# Designing a nanobody against a Salmonella protein

The target is the probable Fe(2+)-trafficking protein of Salmonella paratyphi B.

Target sequence: MSRTIFCTYLQRDAEGQDFQLYPGELGKRIYNEISKDAWAQWQHKQTMLINEKKLNMMNAEHRKLLEQEMVSFLFEGKDVHIEGYTPEDKK

Starting nanobody, numbered sequentially along its chain: QLQLVESGGGLVQAGGSMRLSCAASGSISGYLAGWHRQAPGKQRELVAAILGGTTYYDDSVKGRFTISRDNTKNTVYLQMNSLKVEDTAVYYCARIEIFAPPGKDYWGQGTQVTVSS

Co-folded model of the target and the binder:
């Protein structure tokens, strides 16, 4: 069954993740503040960044880049749109 | 299909040591591999993780636990020293997908660690 958290990204109550999956203090913050829905949206954006910038996940500097983008996306209120795409989430 | 099998758990006295192993049926190189634990009535918590030679530890185990990996055996280890009664839990090995679209995380069945005083 689900945890209900107040999702910082969505600015509303939503279903949280079942366990802390991302390591470290940032991972604890994600577990407490970021819903499953918000995490899925970040993972979609992350895939686009990896493909566009041709990132290698064994490269520590590339992992740092993604982590910085993750913080901006999830916690700093930046809207990130893929050009020509707007998710349908009303009504 | 990746399978993860934990071993090495059991009963140990406080202050003692124990080493857990997690044998994977396929490659774990290049993925976030880690150990989680769940005590009775508690939420499962991340204990330690390893990715590309970088390690992470929960504050409650820093200095006492060491995660390591042997890529030639597709095996992840957790060396646990200076064990406390509070470390009593079922320990799960996991391989977590954090760099791809939402996908399948893989979990072992768990191994019991019981620390007696």
């Amino acid at each position: 069954m689900s945890r209900t958290i107040f999702c910082t990204y969505l600015q509303r109550d939503a279903e949280g993740q079942d366990f802390q999956l991302y390591p470290g203090e940032l991972g604890k913050r994600i577990y407490n503040e970021i819903s499953k829905d918000a995490w899925a949206q970040w993972q979609h954006k992350q895939t686009m960044l990896i493909n566009e910038k041709k990132l290698n996940m064994m490269n520590a500097e590339h992992r740092k880049l993604l982590e910085q983008e993750m913080v901006s996306f999830l916690f700093e209120g930046k809207d990130v749109h893929i050009e020509g795409y707007t998710p349908e989430d009303k009504k | 299909q990746l399978q993860l099998v934990e071993s090495g758990g059991g009963l140990v006295q406080a202050g003692g040591s124990m080493r857990l192993s997690c044998a994977a049926s396929g490659s774990i190189s290049g993925y976030l591999a880690g150990w989680h634990r769940q005590a009775p009535g508690k939420q499962r918590e991340l204990v330690a993780a390893i990715l590309g030679g970088t390690t992470y530890y929960d504050d409650s185990v820093k200095g006492r636990f060491t995660i390591s990996r042997d890529n030639t055996k597709n095996t992840v280890y957790l060396q646990m020293n200076s064990l406390k009664v509070e470390d009593t839990a079922v320990y799960y090995c996991a391989r977590i997908e954090i760099f791809a679209p939402p996908g399948k995380d893989y979990w072992g069945q768990g191994t019991q660690v019981t620390v007696s005083s």

Every structure and effect described here comes from computational prediction rather than measurement.

## 1. Positions 32, 51 and 56

Q: What happens when the binder takes p.Leu32Tyr + p.Leu51Trp + p.Tyr56Val in its CDR1 and CDR2 loops?

A: Predicted binding is far weaker, and the starting design remains the baseline. There, binder Leu32 and Tyr56 both rest against target Pro23, while Leu51 lies against target Arg63. The variant cannot be placed reliably on the target, so its contacts are unknown. Two larger side chains and one smaller one may spoil the fit, but no single swap can be blamed.

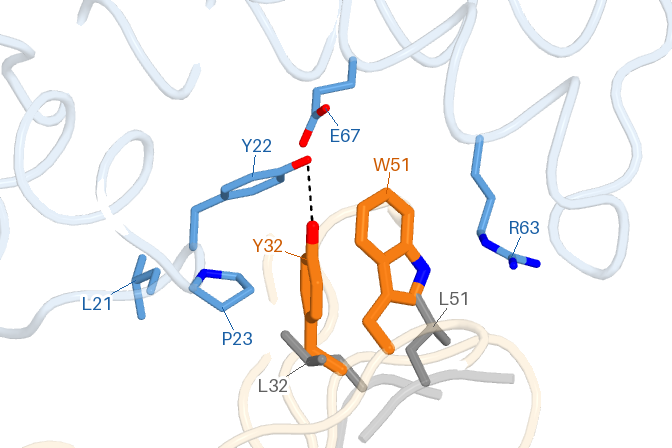
The swaps p.Leu32Tyr + p.Leu51Trp, with old side chains in gray, new ones in orange, and target residues including Pro23 and Arg63 in blue. The close-ups each come from a single predicted structure, whose polar contacts are dashed; the text goes by what most predictions agree on, which may be fewer bonds.

## 2. Positions 30, 98 and 105

Q: How does p.Gly30Leu + p.Ile98His + p.Asp105Phe, spanning CDR1 and CDR3, compare?

A: The modelled interaction gets weaker, so the baseline stays. Binder Gly30 and Asp105 only graze target Met58 and Leu21, respectively. Ile98 does more, packing against target Tyr22 and making a backbone hydrogen bond with target Gln46. The more polar histidine may suit that site less well, although the variant has no dependable pose in which to check this.

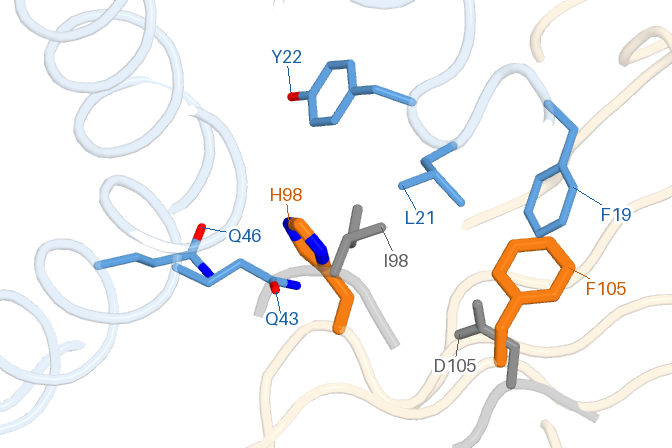
The swaps p.Ile98His + p.Asp105Phe, with target Phe19, Leu21, Tyr22 and Gln46.

## 3. Positions 54, 96 and 98

Q: What follows from p.Thr54Asn + p.Ile96Val + p.Ile98Gln in CDR2 and CDR3?

A: A large drop in predicted binding follows, and none of the swaps is kept. In the baseline, binder Thr54 brushes target Arg63, while Ile96 and Ile98 cover target Leu21 and Tyr22. Shortening one isoleucine and making the other polar could erode this hydrophobic patch. That remains an inference, because the new binding arrangement is uncertain.

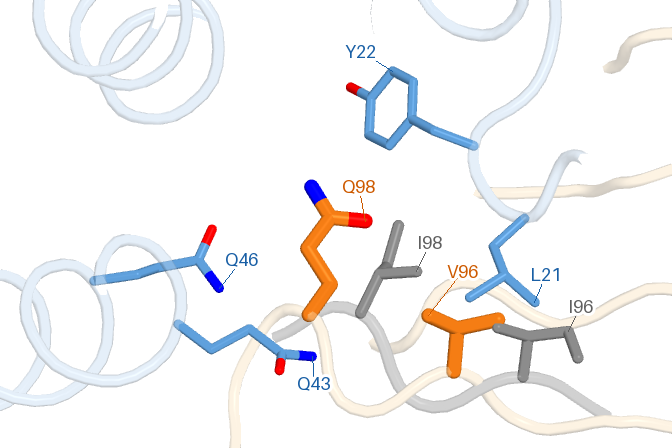
The swaps p.Ile96Val + p.Ile98Gln, with target Leu21, Tyr22, Gln43 and Gln46.

## 4. Positions 56, 98 and 102

Q: Suppose CDR2 loses a tyrosine and CDR3 gains two, through p.Tyr56Ile + p.Ile98Tyr + p.Pro102Tyr?

A: Binding is predicted to be much weaker, leaving the baseline in place. The three original binder residues meet target Pro23, Tyr22 and Gln43, in that order, and with their replacements no convincing pose emerges. Tyrosine needs more room than isoleucine or proline, so crowding around CDR3 is possible, as is poorer cover for target Pro23.

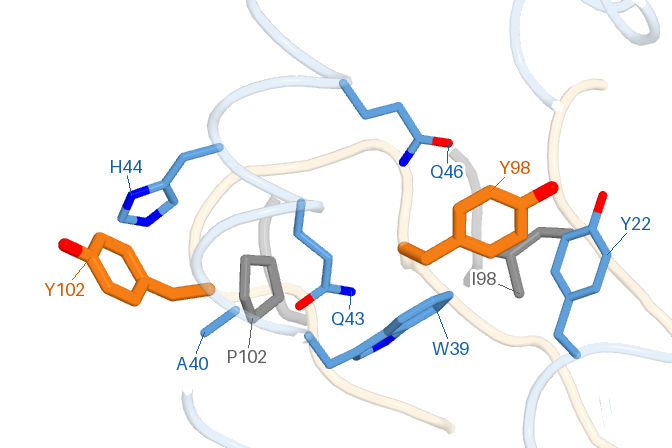
The swaps p.Ile98Tyr + p.Pro102Tyr, with target residues including Tyr22, Trp39 and Gln43.

## 5. Positions 54, 100 and 102

Q: What does p.Thr54Arg + p.Ala100Ser + p.Pro102Gly do, adding charge to CDR2 and flexibility to CDR3?

A: Predicted binding is about the same, and the baseline is retained. Where binder Thr54 skimmed target Arg63, Arg54 forms a salt bridge with target Glu67 but also approaches the like-charged Lys64. Binder Ser100 turns a light touch into a backbone hydrogen bond with target Gln43, while Gly102 gives up most of proline's packing there.

Further backbone hydrogen bonds link binder His36, Gln43 and Phe99 to target Gln20, Asp18 and Gln46. Gains and costs may cancel: extra polar contacts need not improve a design.

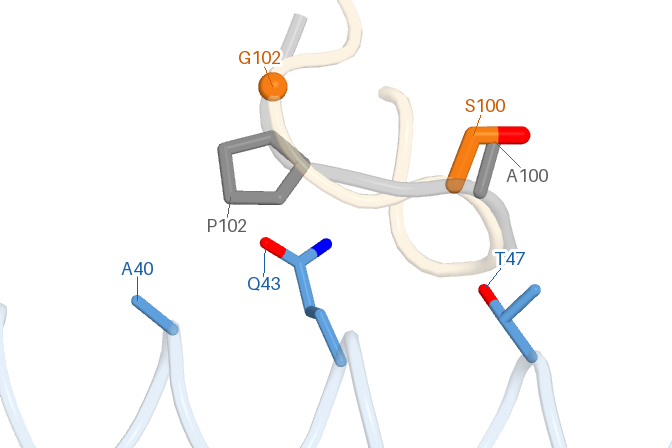
The swaps p.Ala100Ser + p.Pro102Gly, with target Ala40, Gln43 and Thr47.

## 6. Positions 98, 101 and 102

Q: And three serines in CDR3, p.Ile98Ser + p.Pro101Ser + p.Pro102Ser?

A: The modelled interaction becomes far weaker, and the variant is dropped. The original side chains sit against target Tyr22, Thr47 and Gln43, whereas the serine version has no trustworthy placement. Serine offers little nonpolar surface and lacks proline's restraint on the backbone, so both packing and loop shape may suffer.

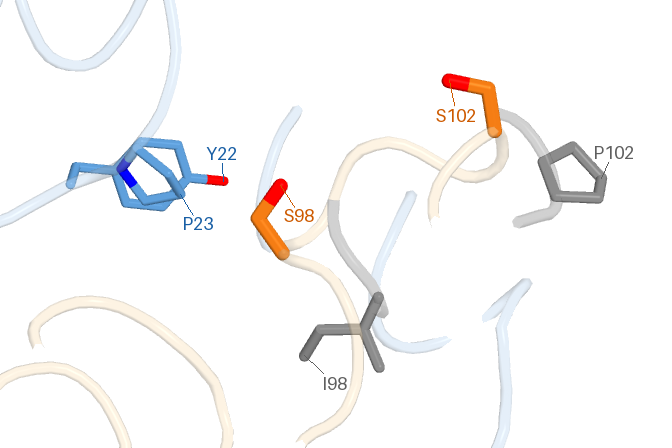
The swaps p.Ile98Ser + p.Pro102Ser, with the old binder overlaid on the new pose and target Tyr22 and Pro23 drawn.

## 7. Position 30

Q: What comes of a single CDR1 swap, p.Gly30Asn?

A: Predicted binding is stronger, and Asn30 enters the baseline. Glycine, which has no side chain, hardly reaches target Met58, but asparagine packs against it. Although asparagine is polar, the likely benefit is added contact surface, since no new hydrogen bond appears.

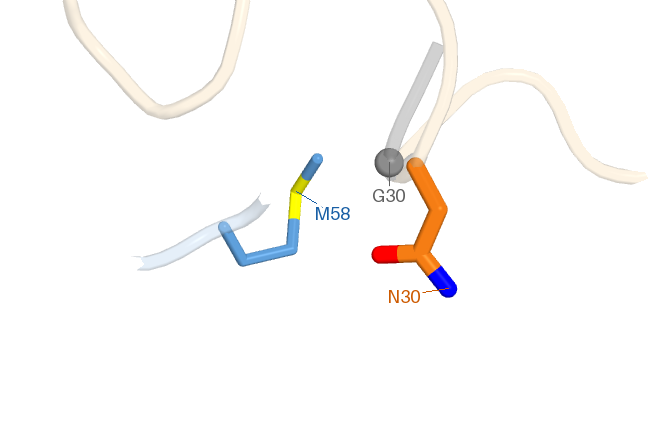
The swap p.Gly30Asn beside target Met58.

## 8. Position 100

Q: What does p.Ala100Ser in CDR3 do on its own?

A: It leaves predicted binding essentially unchanged and is not carried forward. Binder Ala100 lightly touches target Gln43 and Gln46, while serine finds no lasting partner. Elsewhere, the binder's own Gln43 meets target Met1, and binder Asp59 forms a salt bridge with target Lys28, without evident net benefit.

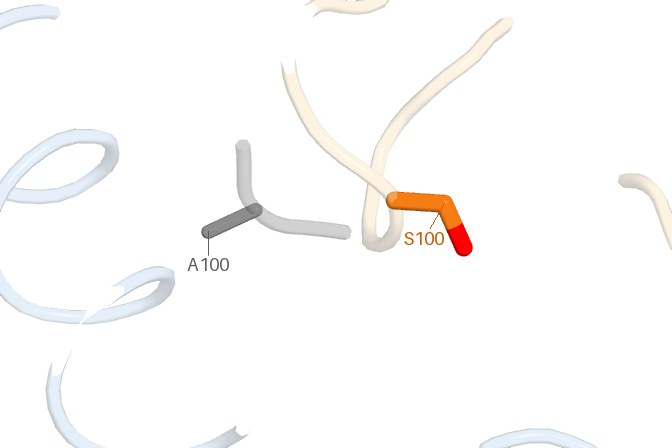
The swap p.Ala100Ser, with the old binder overlaid on the new pose and no target residue near enough to draw.

## 9. Positions 51, 100 and 105

Q: How does the binder fare with p.Leu51Glu + p.Ala100Ser + p.Asp105Asn in CDR2 and CDR3?

A: Its modelled interaction gets weaker, so the baseline holds. Binder Glu51 replaces leucine's packing on target Arg63 with a salt bridge, while positions 100 and 105 remain marginal contacts. Binder Tyr31, Ala49 and Tyr56 gain packing on target Met58, Pro23 and Gly24.

However, hydrogen bonds from binder Gln43 to target Tyr31 and from binder Ile98 to target Gln46 disappear, as does a salt bridge between binder Asp58 and target Lys28. The new charge pair may not repay these losses and the cost of stripping water from glutamate.

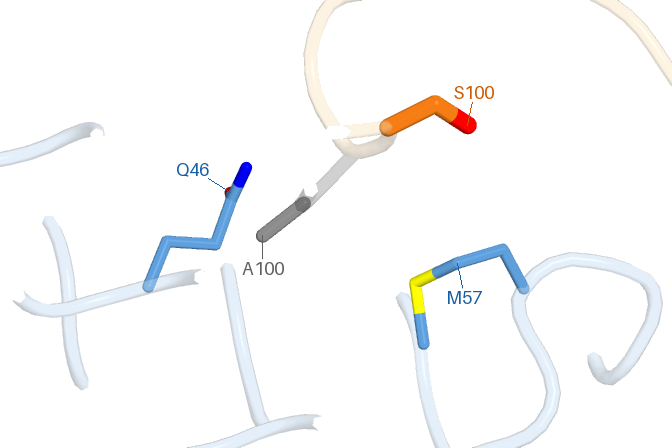
The swap p.Ala100Ser near target Gln46 and Met57, with the old binder overlaid on the new pose.

## 10. Positions 51, 96 and 105

Q: What about p.Leu51Ile + p.Ile96Val + p.Asp105Thr in the same two loops?

A: The modelled interaction gets stronger, and all three swaps join the baseline. Binder Ile51 still lies against target Arg63, and Val96 keeps the contact with target Leu21. Thr105 now packs against that leucine too, where aspartate only grazed it. An uncharged side chain with a methyl group plausibly suits leucine better, though its contribution is not isolated.

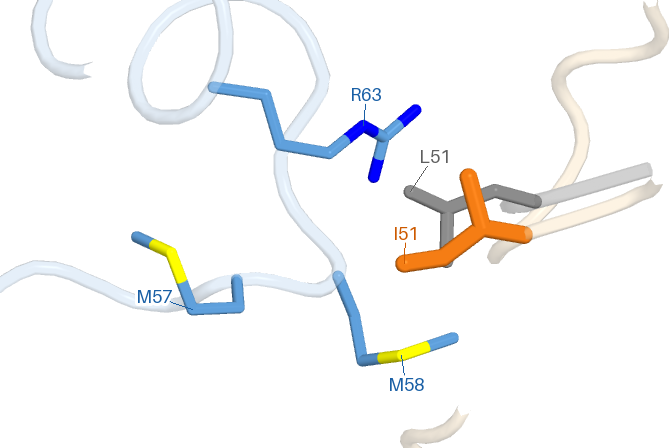
The swap p.Leu51Ile, with target Met57, Met58 and Arg63.

## 11. Positions 100, 101 and 102

Q: What if consecutive CDR3 residues change, as in p.Ala100Ser + p.Pro101Ile + p.Pro102Tyr?

A: Predicted binding is slightly stronger, making this the new baseline. Binder Ser100 preserves a backbone hydrogen bond with target Gln43 that alanine already makes by this stage. Ile101 settles against target His44, whereas Pro101 only skimmed target Gln43 and Thr47. Tyr102 loses proline's faint touch on target Gln43 and has no steady partner. Isoleucine's reach may explain the small gain, but the three swaps arrive together.

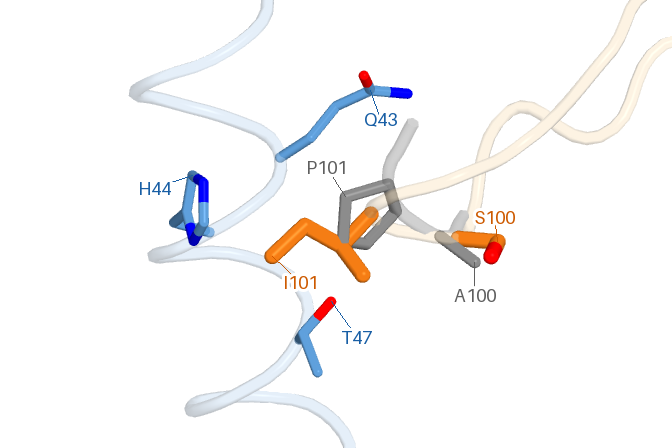
The swaps p.Ala100Ser + p.Pro101Ile, with target Gln43, His44 and Thr47.

## 12. Position 103

Q: One step further along CDR3, what is the effect of p.Gly103Pro?

A: Predicted binding is far weaker, so glycine stays. Binder Gly103 has no stable target contact, while proline packs against target Gln43. Binder Ala49, Tyr56 and Phe99 also gain contacts along target Tyr22 to Gly24.

Meanwhile, binder Ile51 loses the hold it has in the current baseline: packing on target Met58 and Arg63, and a backbone hydrogen bond with Arg63. Proline cannot adopt many of glycine's backbone angles, so it may reshape CDR3 and tilt CDR2 away from its site.

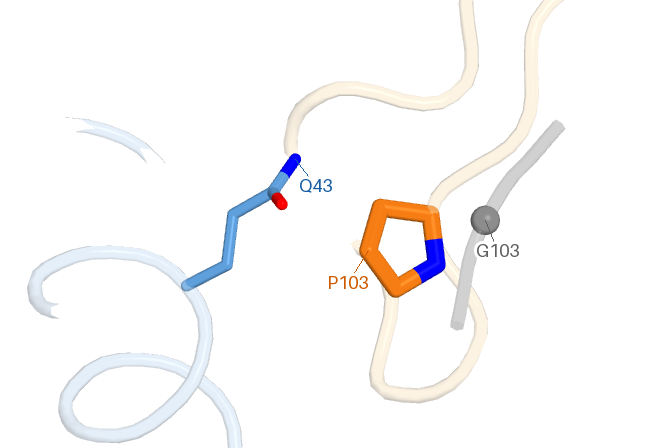
The swap p.Gly103Pro beside target Gln43.

## 13. Positions 32, 51 and 56

Q: Back in CDR1 and CDR2, where does p.Leu32Phe + p.Ile51Trp + p.Tyr56Leu lead?

A: It leads to a much weaker modelled interaction, and the baseline is unchanged. The swaps replace binder Leu32 and Tyr56 at target Pro23, along with Ile51 at target Met58 and Arg63, and leave the pose unresolved. As in variant 1, positions 32 and 51 grow while 56 shrinks, suggesting that shape matters here as well as hydrophobicity.

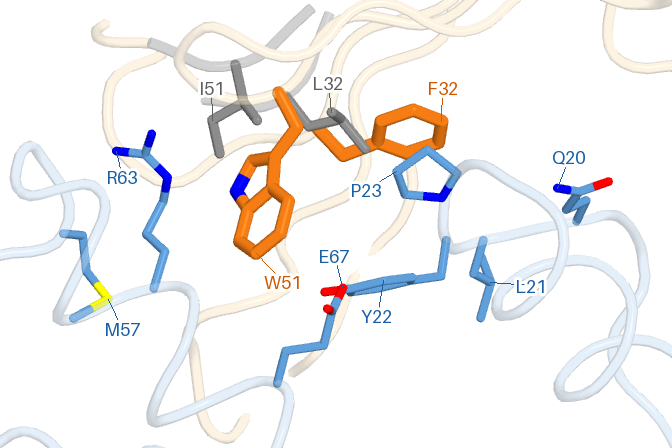
The swaps p.Leu32Phe + p.Ile51Trp, with target residues including Pro23, Met57 and Arg63.

## 14. Positions 30, 51 and 101

Q: What happens when p.Asn30Gly + p.Ile51Leu + p.Ile101Pro restores one starting residue in each CDR?

A: Binding is predicted to be weaker, and the reversions are not kept. Binder Gly30 scarcely reaches target Met58. Leu51 still packs against target Arg63 but loses both the backbone hydrogen bond and the Met58 contact, and binder Leu32 leaves target Pro23.

Binder Pro101 covers target His44 and now Thr47, while Tyr56 and Phe99 gain target Gly24 and Ile50, apparently without compensating. The result fits variant 7 in suggesting that target Met58 is worth covering.

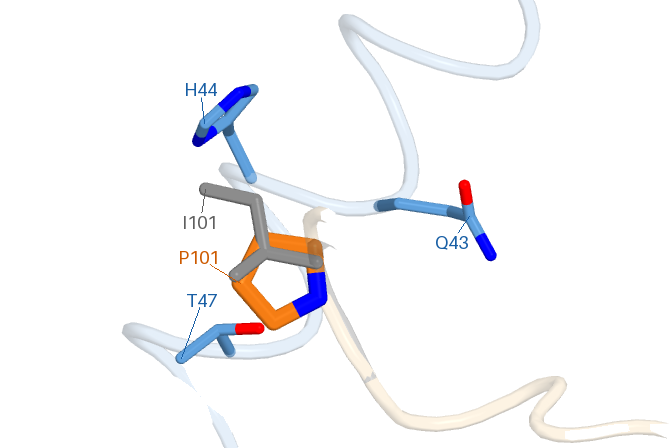
The swap p.Ile101Pro, with target Gln43, His44 and Thr47.

## The resulting design

The best design is variant 11, with a confidently modelled interface and far stronger predicted binding than the start. It carries p.Gly30Asn + p.Leu51Ile + p.Ile96Val + p.Ala100Ser + p.Pro101Ile + p.Pro102Tyr + p.Asp105Thr.

Final sequence: QLQLVESGGGLVQAGGSMRLSCAASGSISNYLAGWHRQAPGKQRELVAAIIGGTTYYDDSVKGRFTISRDNTKNTVYLQMNSLKVEDTAVYYCARVEIFSIYGKTYWGQGTQVTVSS

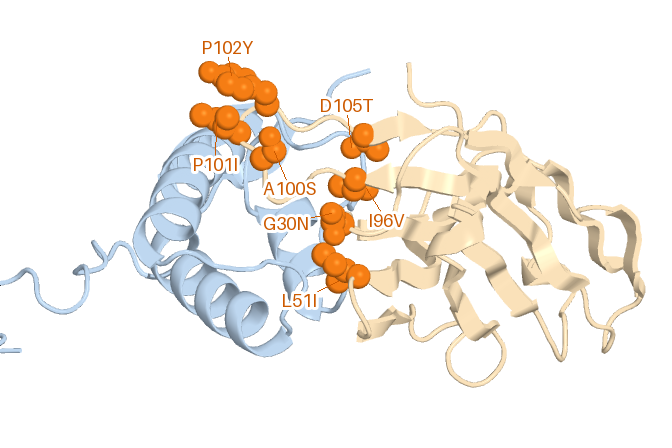
The whole final complex, with the target in pale blue, the binder in pale orange, and side chains that differ from the start as orange spheres.

## What this target wants from a binder

The predictions favor nonpolar cover for the target loop from Phe19 to Pro23. Binder Val96 and Trp107 meet Leu21, Ile98 meets Tyr22, and Leu32, Leu46 and Tyr56 gather on Pro23. Polar links from binder Gln43 to target Tyr31 and binder Asp58 to target Lys28 accompany this packing, though neither is tested directly.

Around target Met57, Met58 and Arg63, the favored binder has asparagine rather than glycine at 30, a compact isoleucine at 51, a hydrogen-bonding Thr54 and the unchanged aromatic Phe99. Along the target helix bearing Gln43, His44 and Gln46, it uses backbone hydrogen bonds at 98 and 100 and nonpolar packing at 101.

The clearest thing to avoid in the binder is proline at 103. The predictions also disfavor every variant that replaces Ile98, puts glutamate at 51, or combines aromatics at 32 and 51 with a smaller residue at 56, although these warnings all come from grouped swaps. Overall, they favor modest additions of packing that leave the existing contacts intact.